# Editing a Minibinder Against Prefoldin Subunit 1

The binder covered one face of a helix and an adjoining pair of strands on prefoldin subunit 1 from *Amphimedon queenslandica*. This 76-residue minibinder laid its first helix against the target's helix, paired a short strand with one of the target's strands, and made further contacts through its second helix.

Target sequence: MADPELTKAFSEHHTKMIETNANVTRIQQQIEDHKSTARSSQLTERVIVSLPEGTRLYESIGRLFVLTAAAEVKEHMKTNQEEAQQKIKQLEKEKQTWETNLKQSEASIRELVSQKRK

Starting binder: MSRRLIELFEELFAEMSLRQLRRNLSDLKIAAGEPADDEDDDDDEPFNHVIFLPDFPPGVYRELIDLVLAEIRRRS

The two are predicted to dock like this:
Amino acid sequence: MADPELTKAFSEHHTKMIETNANVTRIQQQIEDHKSTARSSQLTERVIVSLPEGTRLYESIGRLFVLTAAAEVKEHMKTNQEEAQQKIKQLEKEKQTWETNLKQSEASIRELVSQKRK
Amino acid sequence: MSRRLIELFEELFAEMSLRQLRRNLSDLKIAAGEPADDEDDDDDEPFNHVIFLPDFPPGVYRELIDLVLAEIRRRS
Repeated sequence: MADPELTKAFSEHHTKMIETNANVTRIQQQIEDHKSTARSSQLTERVIVSLPEGTRLYESIGRLFVLTAAAEVKEHMKTNQEEAQQKIKQLEKEKQTWETNLKQSEASIRELVSQKRK
Repeated sequence: MSRRLIELFEELFAEMSLRQLRRNLSDLKIAAGEPADDEDDDDDEPFNHVIFLPDFPPGVYRELIDLVLAEIRRRS
């Protein structure tokens, strides 16, 4: 019969590995989505600045084109960039928490194994 | 359309999702006076979707349509 304390510890660690991998993968996809939003918002601002002076802008809302001020669009793009960066920072912290928790579990198993080999 | 502006649009379309690209394609076709295959996605999406149309001559909208189609093809 295998050592029940070691068996339980490895089983709990294996569960933690599965949970961590799933959550880190999900969080990383969310980070990439927000990065893409931030880059597209920045590129939109650069397009507006590069347009010939006096170019009118229309926003597509549903099936209608509505005349929109360039300053309003630029302000919304800046806000989108800031919100995306803040969300990325939050998600990076959450990812780090998952990774640290798994590393602590690995360390606990190594210590338990060391103690039992003496 | 200037080379600098073309490059900016190319970079912009490369950052878009396929859904955003299809939405832009539909809007560009409408702006060019062409029939659009409207899959009609009536989302109330805020400005965080890059869906706006500068007031360009019709030939420029055709150039933009070609850029969007090229990006969609690149991903398939």

Nothing was measured experimentally: all structures and binding effects were computed predictions. Each design was made by editing the incumbent, the best binder so far, and was compared with it. Below, residues belong to the binder unless assigned to the target.

## Design 1

Glutamate went in place of both Arg4, which grazed target Ser50, and Asp55, which touched target Tyr58 and held target Arg56 through packing, a salt bridge and a backbone hydrogen bond. Predicted binding improved, and this design became the incumbent.

Glu55 kept the links to target Arg56 but left target Tyr58, while Glu4 had no steady partner. Removing a positive charge near target Arg46 may have helped, although neither edit was tested alone.

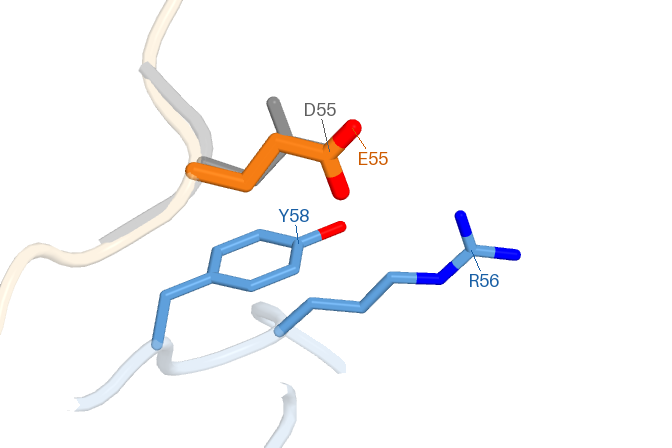
Glutamate (orange, new) in place of Asp55 (gray, old), with target Arg56 and Tyr58 (blue). Dashes in these pictures mark polar contacts in a single prediction; the text goes by what most predictions agree on, which may be fewer bonds.

## Design 2

This design put tyrosine in place of Leu5, which lay against target Val47 and Leu51, and leucine in place of Asp27, which hydrogen-bonded to target Ser60 and touched target Phe65. The result was a large predicted loss.

Tyr5 traded its hydrophobic partners for hydrogen bonds to the target backbone and contact with target Ser50. Leu27 kept both neighbours but lost the hydrogen bond. Either exchange could have been costly.

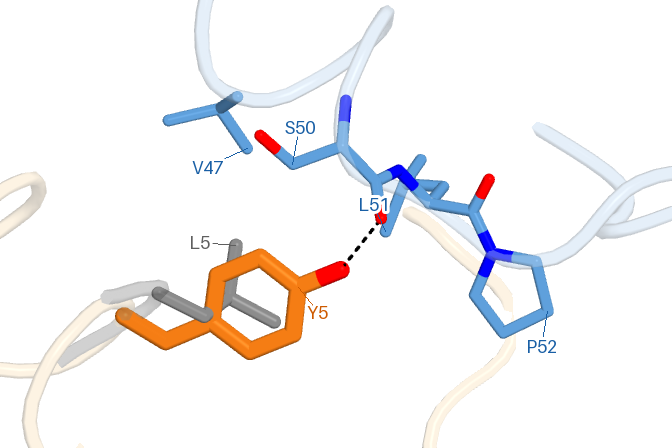
Tyrosine in place of Leu5, with target Val47, Ser50, Leu51 and Pro52.

## Design 3

Arginine went in place of Phe9, which rested on target Val47, and methionine in place of Arg23, which hydrogen-bonded to target Ser60 and Gly62. Predicted binding was much weaker.

The binder could not be placed reliably. Plausibly, the edits put a charge into a hydrophobic contact while removing a polar anchor.

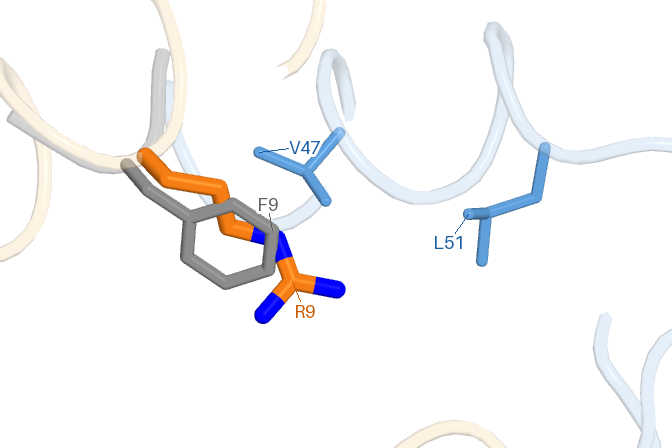
Arginine in place of Phe9, with target Val47 and Leu51.

## Design 4

The edits were isoleucine in place of Glu4, which lacked a steady partner, and glutamate in place of Asp27, the contact for target Ser60 and Phe65. They were predicted to destabilize the complex.

Ile4 only brushed target Ser50. Glu27 still met target Phe65 but missed the hydrogen bond to target Ser60, perhaps because its extra methylene displaced the carboxylate.

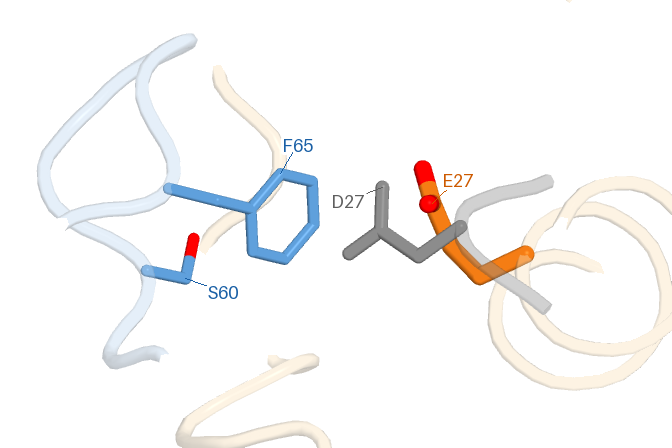
Glutamate in place of Asp27, with target Ser60 and Phe65.

## Design 5

Arginine returned in place of Glu4, with glycine in place of His49; neither old residue touched the target consistently. Predicted binding was essentially unchanged, and the incumbent stayed.

Arg4 sat near the like charge of target Arg46, and Gly49 found no partner. Tolerance of this reversal hinted that Glu55 had mattered more in Design 1, unless Gly49 masked a cost.

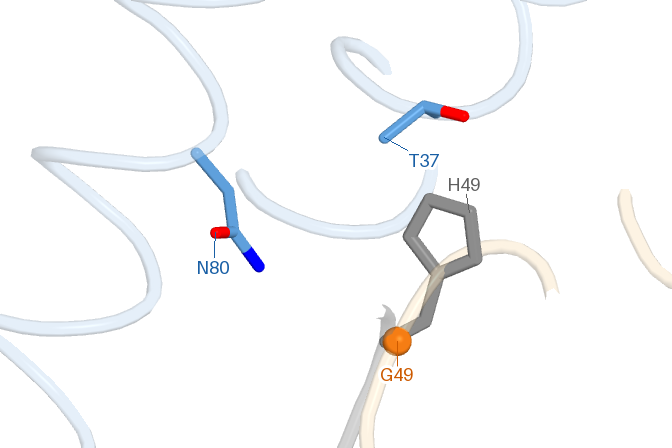
Glycine in place of His49, with target Thr37 and Asn80.

## Design 6

Glycine in place of the unengaged His49 was now paired with proline in place of Val50, which touched target Glu59. There was no clear predicted gain or loss, and neither edit was kept.

Gly49 remained free, and Pro50 skimmed target Thr44. These loop side chains apparently contributed little.

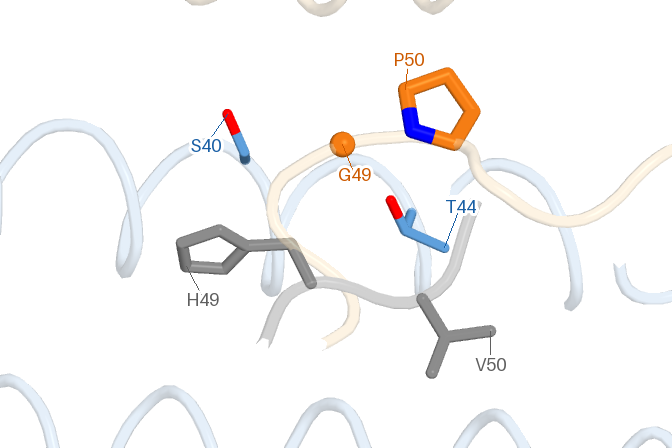
Proline in place of Val50 and glycine in place of His49, with target Ser40 and Thr44 and the old binder overlaid on the new pose.

## Design 7

Glutamine went in place of Ile51, which lay against target Ser60 and paired with its backbone, and isoleucine in place of Phe52, which only grazed target Thr44, Tyr58 and Glu59 in the incumbent. The pair was predicted to stabilize the complex and was carried forward.

Gln51 preserved the backbone pairing, while Ile52 settled against target Thr44 and Ile48. A compact, beta-branched residue suits a strand and may have fitted better here, though the two edits were not separated. The predicted gain came despite Asp27 losing its bond to target Ser60 and Ile30 leaving target Phe65.

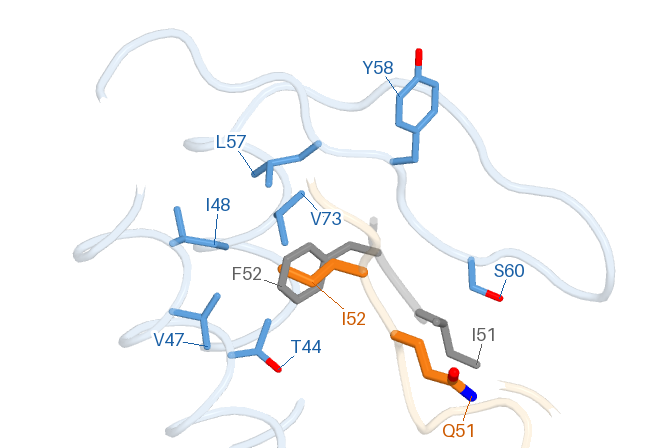
Isoleucine in place of Phe52 and glutamine in place of Ile51, with target residues including Thr44, Ile48 and Ser60.

## Design 8

Arginine went in place of both Glu7 and Glu10, helix residues without steady target contacts. Predicted binding held level, so the incumbent remained.

Arg10 stayed unengaged, and Arg7 approached target Arg46. Glu4, which in the new incumbent hydrogen-bonded to target Ser50, switched to a salt bridge with target Arg46, possibly offsetting the repulsion.

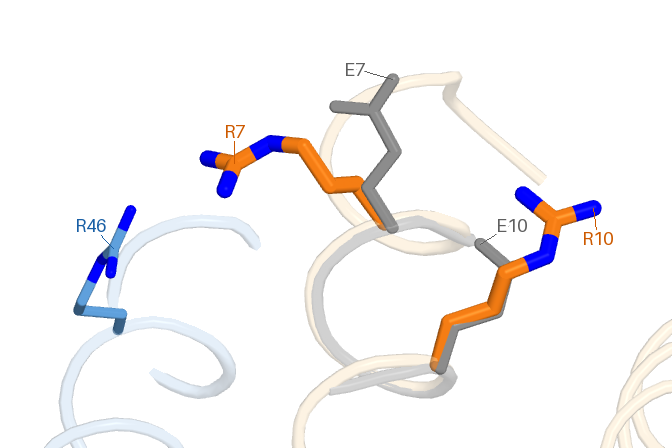
Arginine in place of Glu7 and Glu10, with target Arg46.

## Design 9

Proline went in place of Val50, now touching target Glu59 and Met77, and alanine in place of Pro54, which nestled against target Leu51 and Leu57. Predicted binding was reduced.

Both new residues made only glancing contacts, and Ile52 shifted off target Thr44 and Ile48. Since Pro50 had been tolerated in an earlier background, losing the Pro54 ring was the likelier cause.

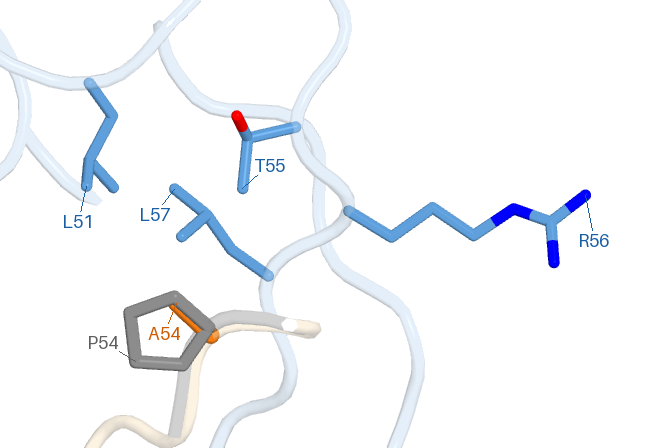
Alanine in place of Pro54, with target Leu51, Thr55, Arg56 and Leu57.

## Design 10

This design had glutamine in place of Glu11, which leaned on target Leu43, and leucine in place of Glu55, the partner of target Arg56. The edits were predicted to diminish binding sharply.

Both positions kept their contacts, which therefore offered no explanation. Removing two negative charges near an arginine-bearing surface may have weakened longer-range attraction.

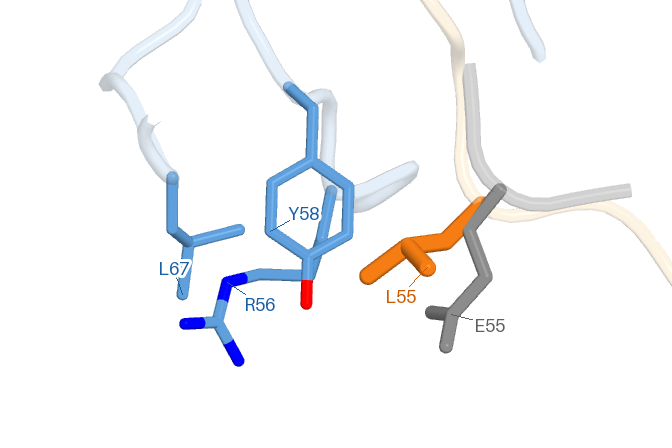
Leucine in place of Glu55, with target Arg56, Tyr58 and Leu67.

## Design 11

Leucine went in place of Phe9, the neighbour of target Val47, and glutamine in place of Asn48, which had no lasting contact. A predicted loss followed.

Leu9 still reached target Val47 and Gln48 stayed free, but Glu4 lost target Ser50 and Ile52 lost target Ile48. The smaller side chain at position 9 may have altered how the helix sat.

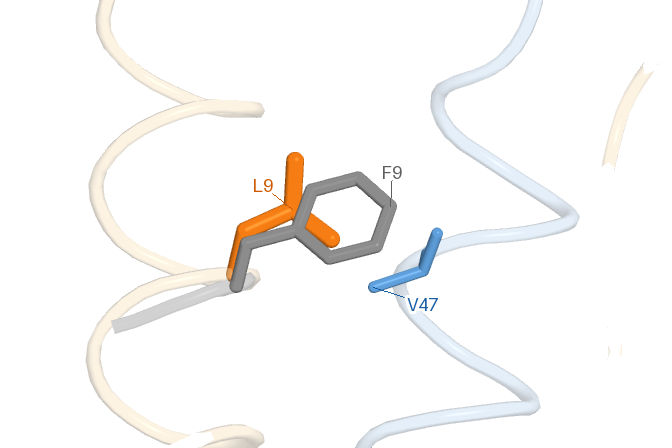
Leucine in place of Phe9, with target Val47.

## Design 12

The edits were aspartate in place of Glu4, which hydrogen-bonded to target Ser50, and tyrosine in place of Glu55, which lay along target Arg56. Predicted binding was weaker.

Asp4, perhaps too short, lost the bond. Tyr55 retained the backbone pairing and added contact with target Tyr58, but gave up a charge that probably complemented target Arg56.

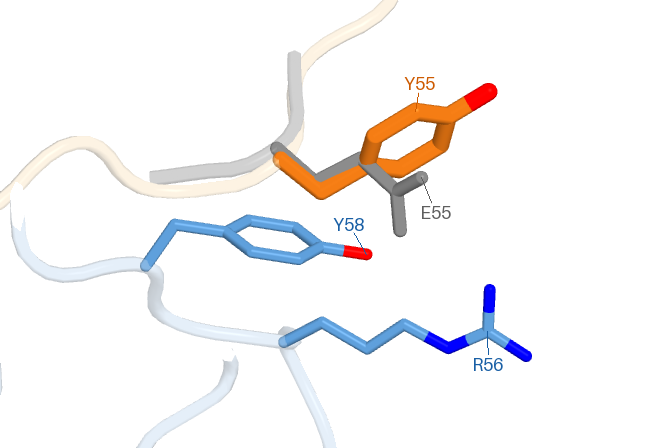
Tyrosine in place of Glu55, with target Arg56 and Tyr58.

## Design 13

Aspartate went in place of Glu11, beside target Leu43, and asparagine in place of Pro54, which contacted target Leu51 and Leu57. Together they were predicted to destabilize the complex severely.

No dependable model of the bound state emerged. A polar amide probably suited the two leucines poorly, and aspartate, a weak helix former, may have added to the cost.

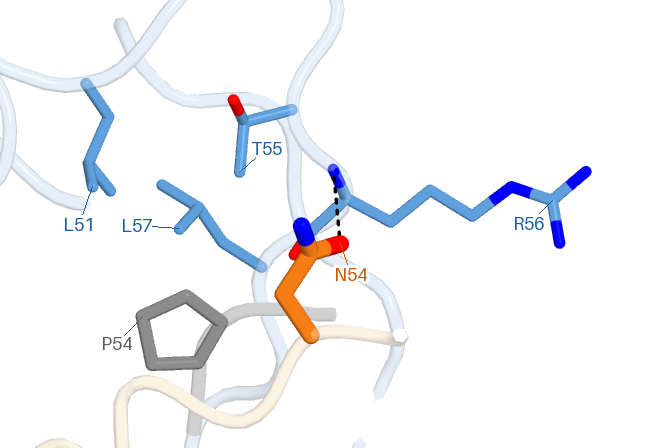
Asparagine in place of Pro54, with target Leu51, Thr55, Arg56 and Leu57.

## Design 14

Leucine went in place of Glu11 and lysine in place of Leu12. Both old residues touched target Leu43, and Leu12 also met target Ser40. Predicted binding was greatly reduced.

The binder's position became too uncertain to assign contacts. Burying lysine's charge where leucine had packed was a likely penalty, though the lost glutamate could also have mattered.

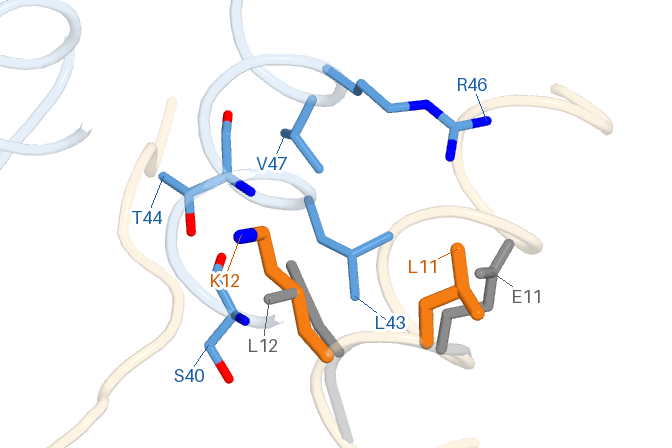
Lysine in place of Leu12 and leucine in place of Glu11, overlaid on the earlier design's pose, with target residues including Ser40 and Leu43.

## Design 15

Arginine went in place of Glu11, on target Leu43, and methionine in place of Glu15, which hydrogen-bonded to target Ser36 and formed a salt bridge with target Arg39. This combination was predicted to diminish binding.

Arg11 kept its packing but lay near target Arg46. Met15 touched target Ser36, Arg39 and Ser40 without any polar bonds. Both edits seemed to worsen the charge match.

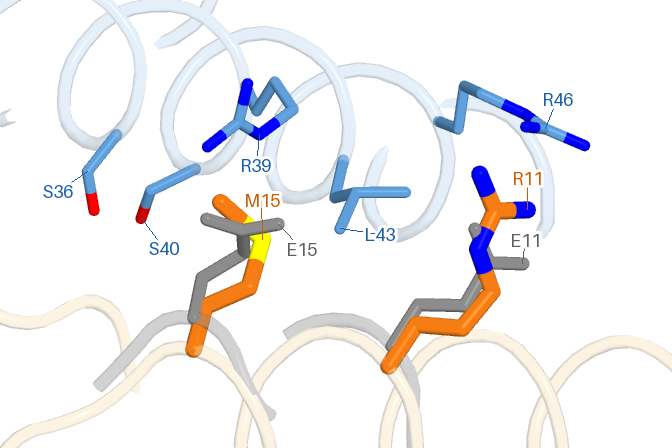
Methionine in place of Glu15 and arginine in place of Glu11, with target Ser36, Arg39, Ser40, Leu43 and Arg46.

## Design 16

This design put tyrosine in place of Glu15, the partner of target Ser36 and Arg39, and leucine in place of His49, which brushed target Ser40. The predicted loss was large.

Leu49 merely grazed target Ser60. Tyr15 kept the backbone hydrogen bond and lay against target Arg39 and Leu43, but lost the salt bridge and side-chain hydrogen bond. Again, packing appeared a poor substitute for the carboxylate.

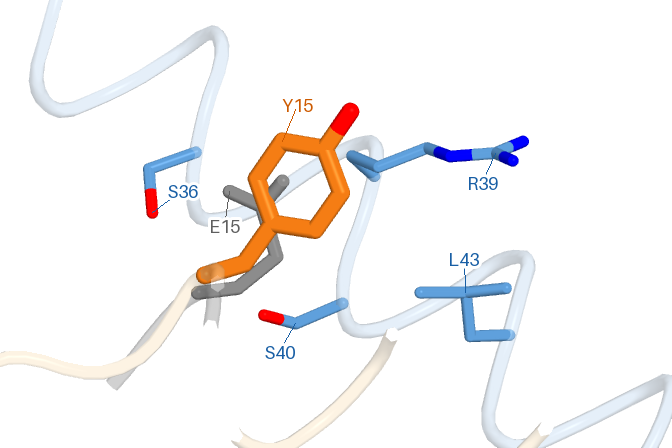
Tyrosine in place of Glu15, with target Ser36, Arg39, Ser40 and Leu43.

## Design 17

Serine went in place of Glu4, which bonded to target Ser50, and tyrosine in place of Phe56, which rested on target Leu51. Predicted binding was far weaker.

Ser4 had no steady partner, Tyr56 kept its contact, and Ile52 left target Ile48. A hydroxyl may have been unwelcome beside the leucine, but the contacts did not fully explain so large an effect.

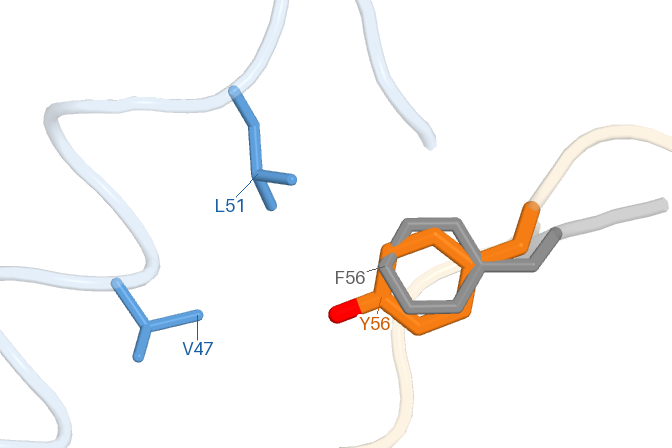
Tyrosine in place of Phe56, with target Val47 and Leu51.

## Design 18

Valine went in place of Leu5, which spanned target Val47, Ser50 and Leu51, and threonine in place of Asp27, which touched target Phe65. Predicted binding stayed about the same, and the incumbent was retained.

Val5 reached only target Ser50, while Thr27 kept its contact. New contacts from Gln51 to target Ser60 and Phe65 may have compensated.

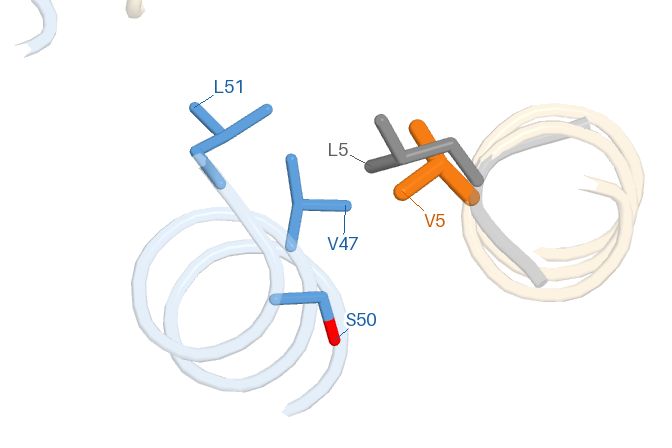
Valine in place of Leu5, with target Val47, Ser50 and Leu51.

## The resulting binder

Design 7 was the best overall, with much stronger predicted binding than the start. It carried glutamate in place of both Arg4 and Asp55, glutamine in place of Ile51 and isoleucine in place of Phe52, and its interface was modelled with confidence.

Final binder: MSRELIELFEELFAEMSLRQLRRNLSDLKIAAGEPADDEDDDDDEPFNHVQILPEFPPGVYRELIDLVLAEIRRRS

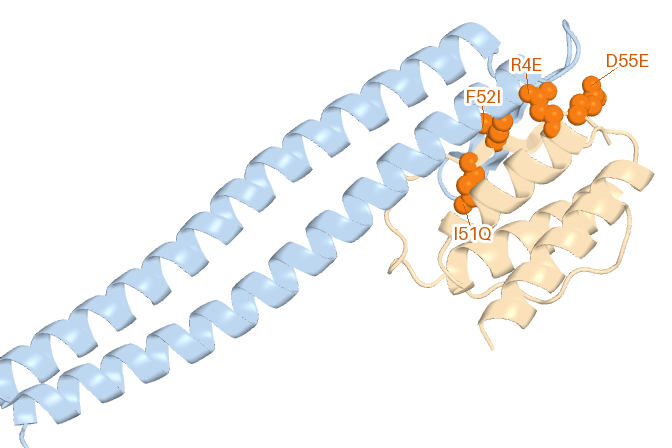
The final complex, with the target pale blue, the binder pale orange and side chains that differ from the start as orange spheres.

## What the target favored

Because edits came in pairs, these preferences were inferred. Along the first helix, the predictions favored hydrophobic residues at positions 5, 8, 9 and 12, covering target Leu43, Val47 and Leu51. Beside them they favored acids: Glu15 for target Ser36 and Arg39, and Glu11 on the same arginine-bearing target helix.

In and beside the strand, the favored arrangement paired the backbones of Gln51, Leu53 and Glu55 with target Ser60, Tyr58 and Arg56. Isoleucine at 52 met target Thr44 and Ile48, the nonpolar rings of Pro54 and Phe56 covered target Leu51, and the acid at 55 complemented target Arg56.

Positions 7, 10 and 49 appeared more permissive, and valine at 5 with threonine at 27 was tolerated. The predictions argued against positive charge at 9 or 12, tyrosine at 5 or 56, replacing Pro54, and giving up the glutamates at 11, 15 and 55.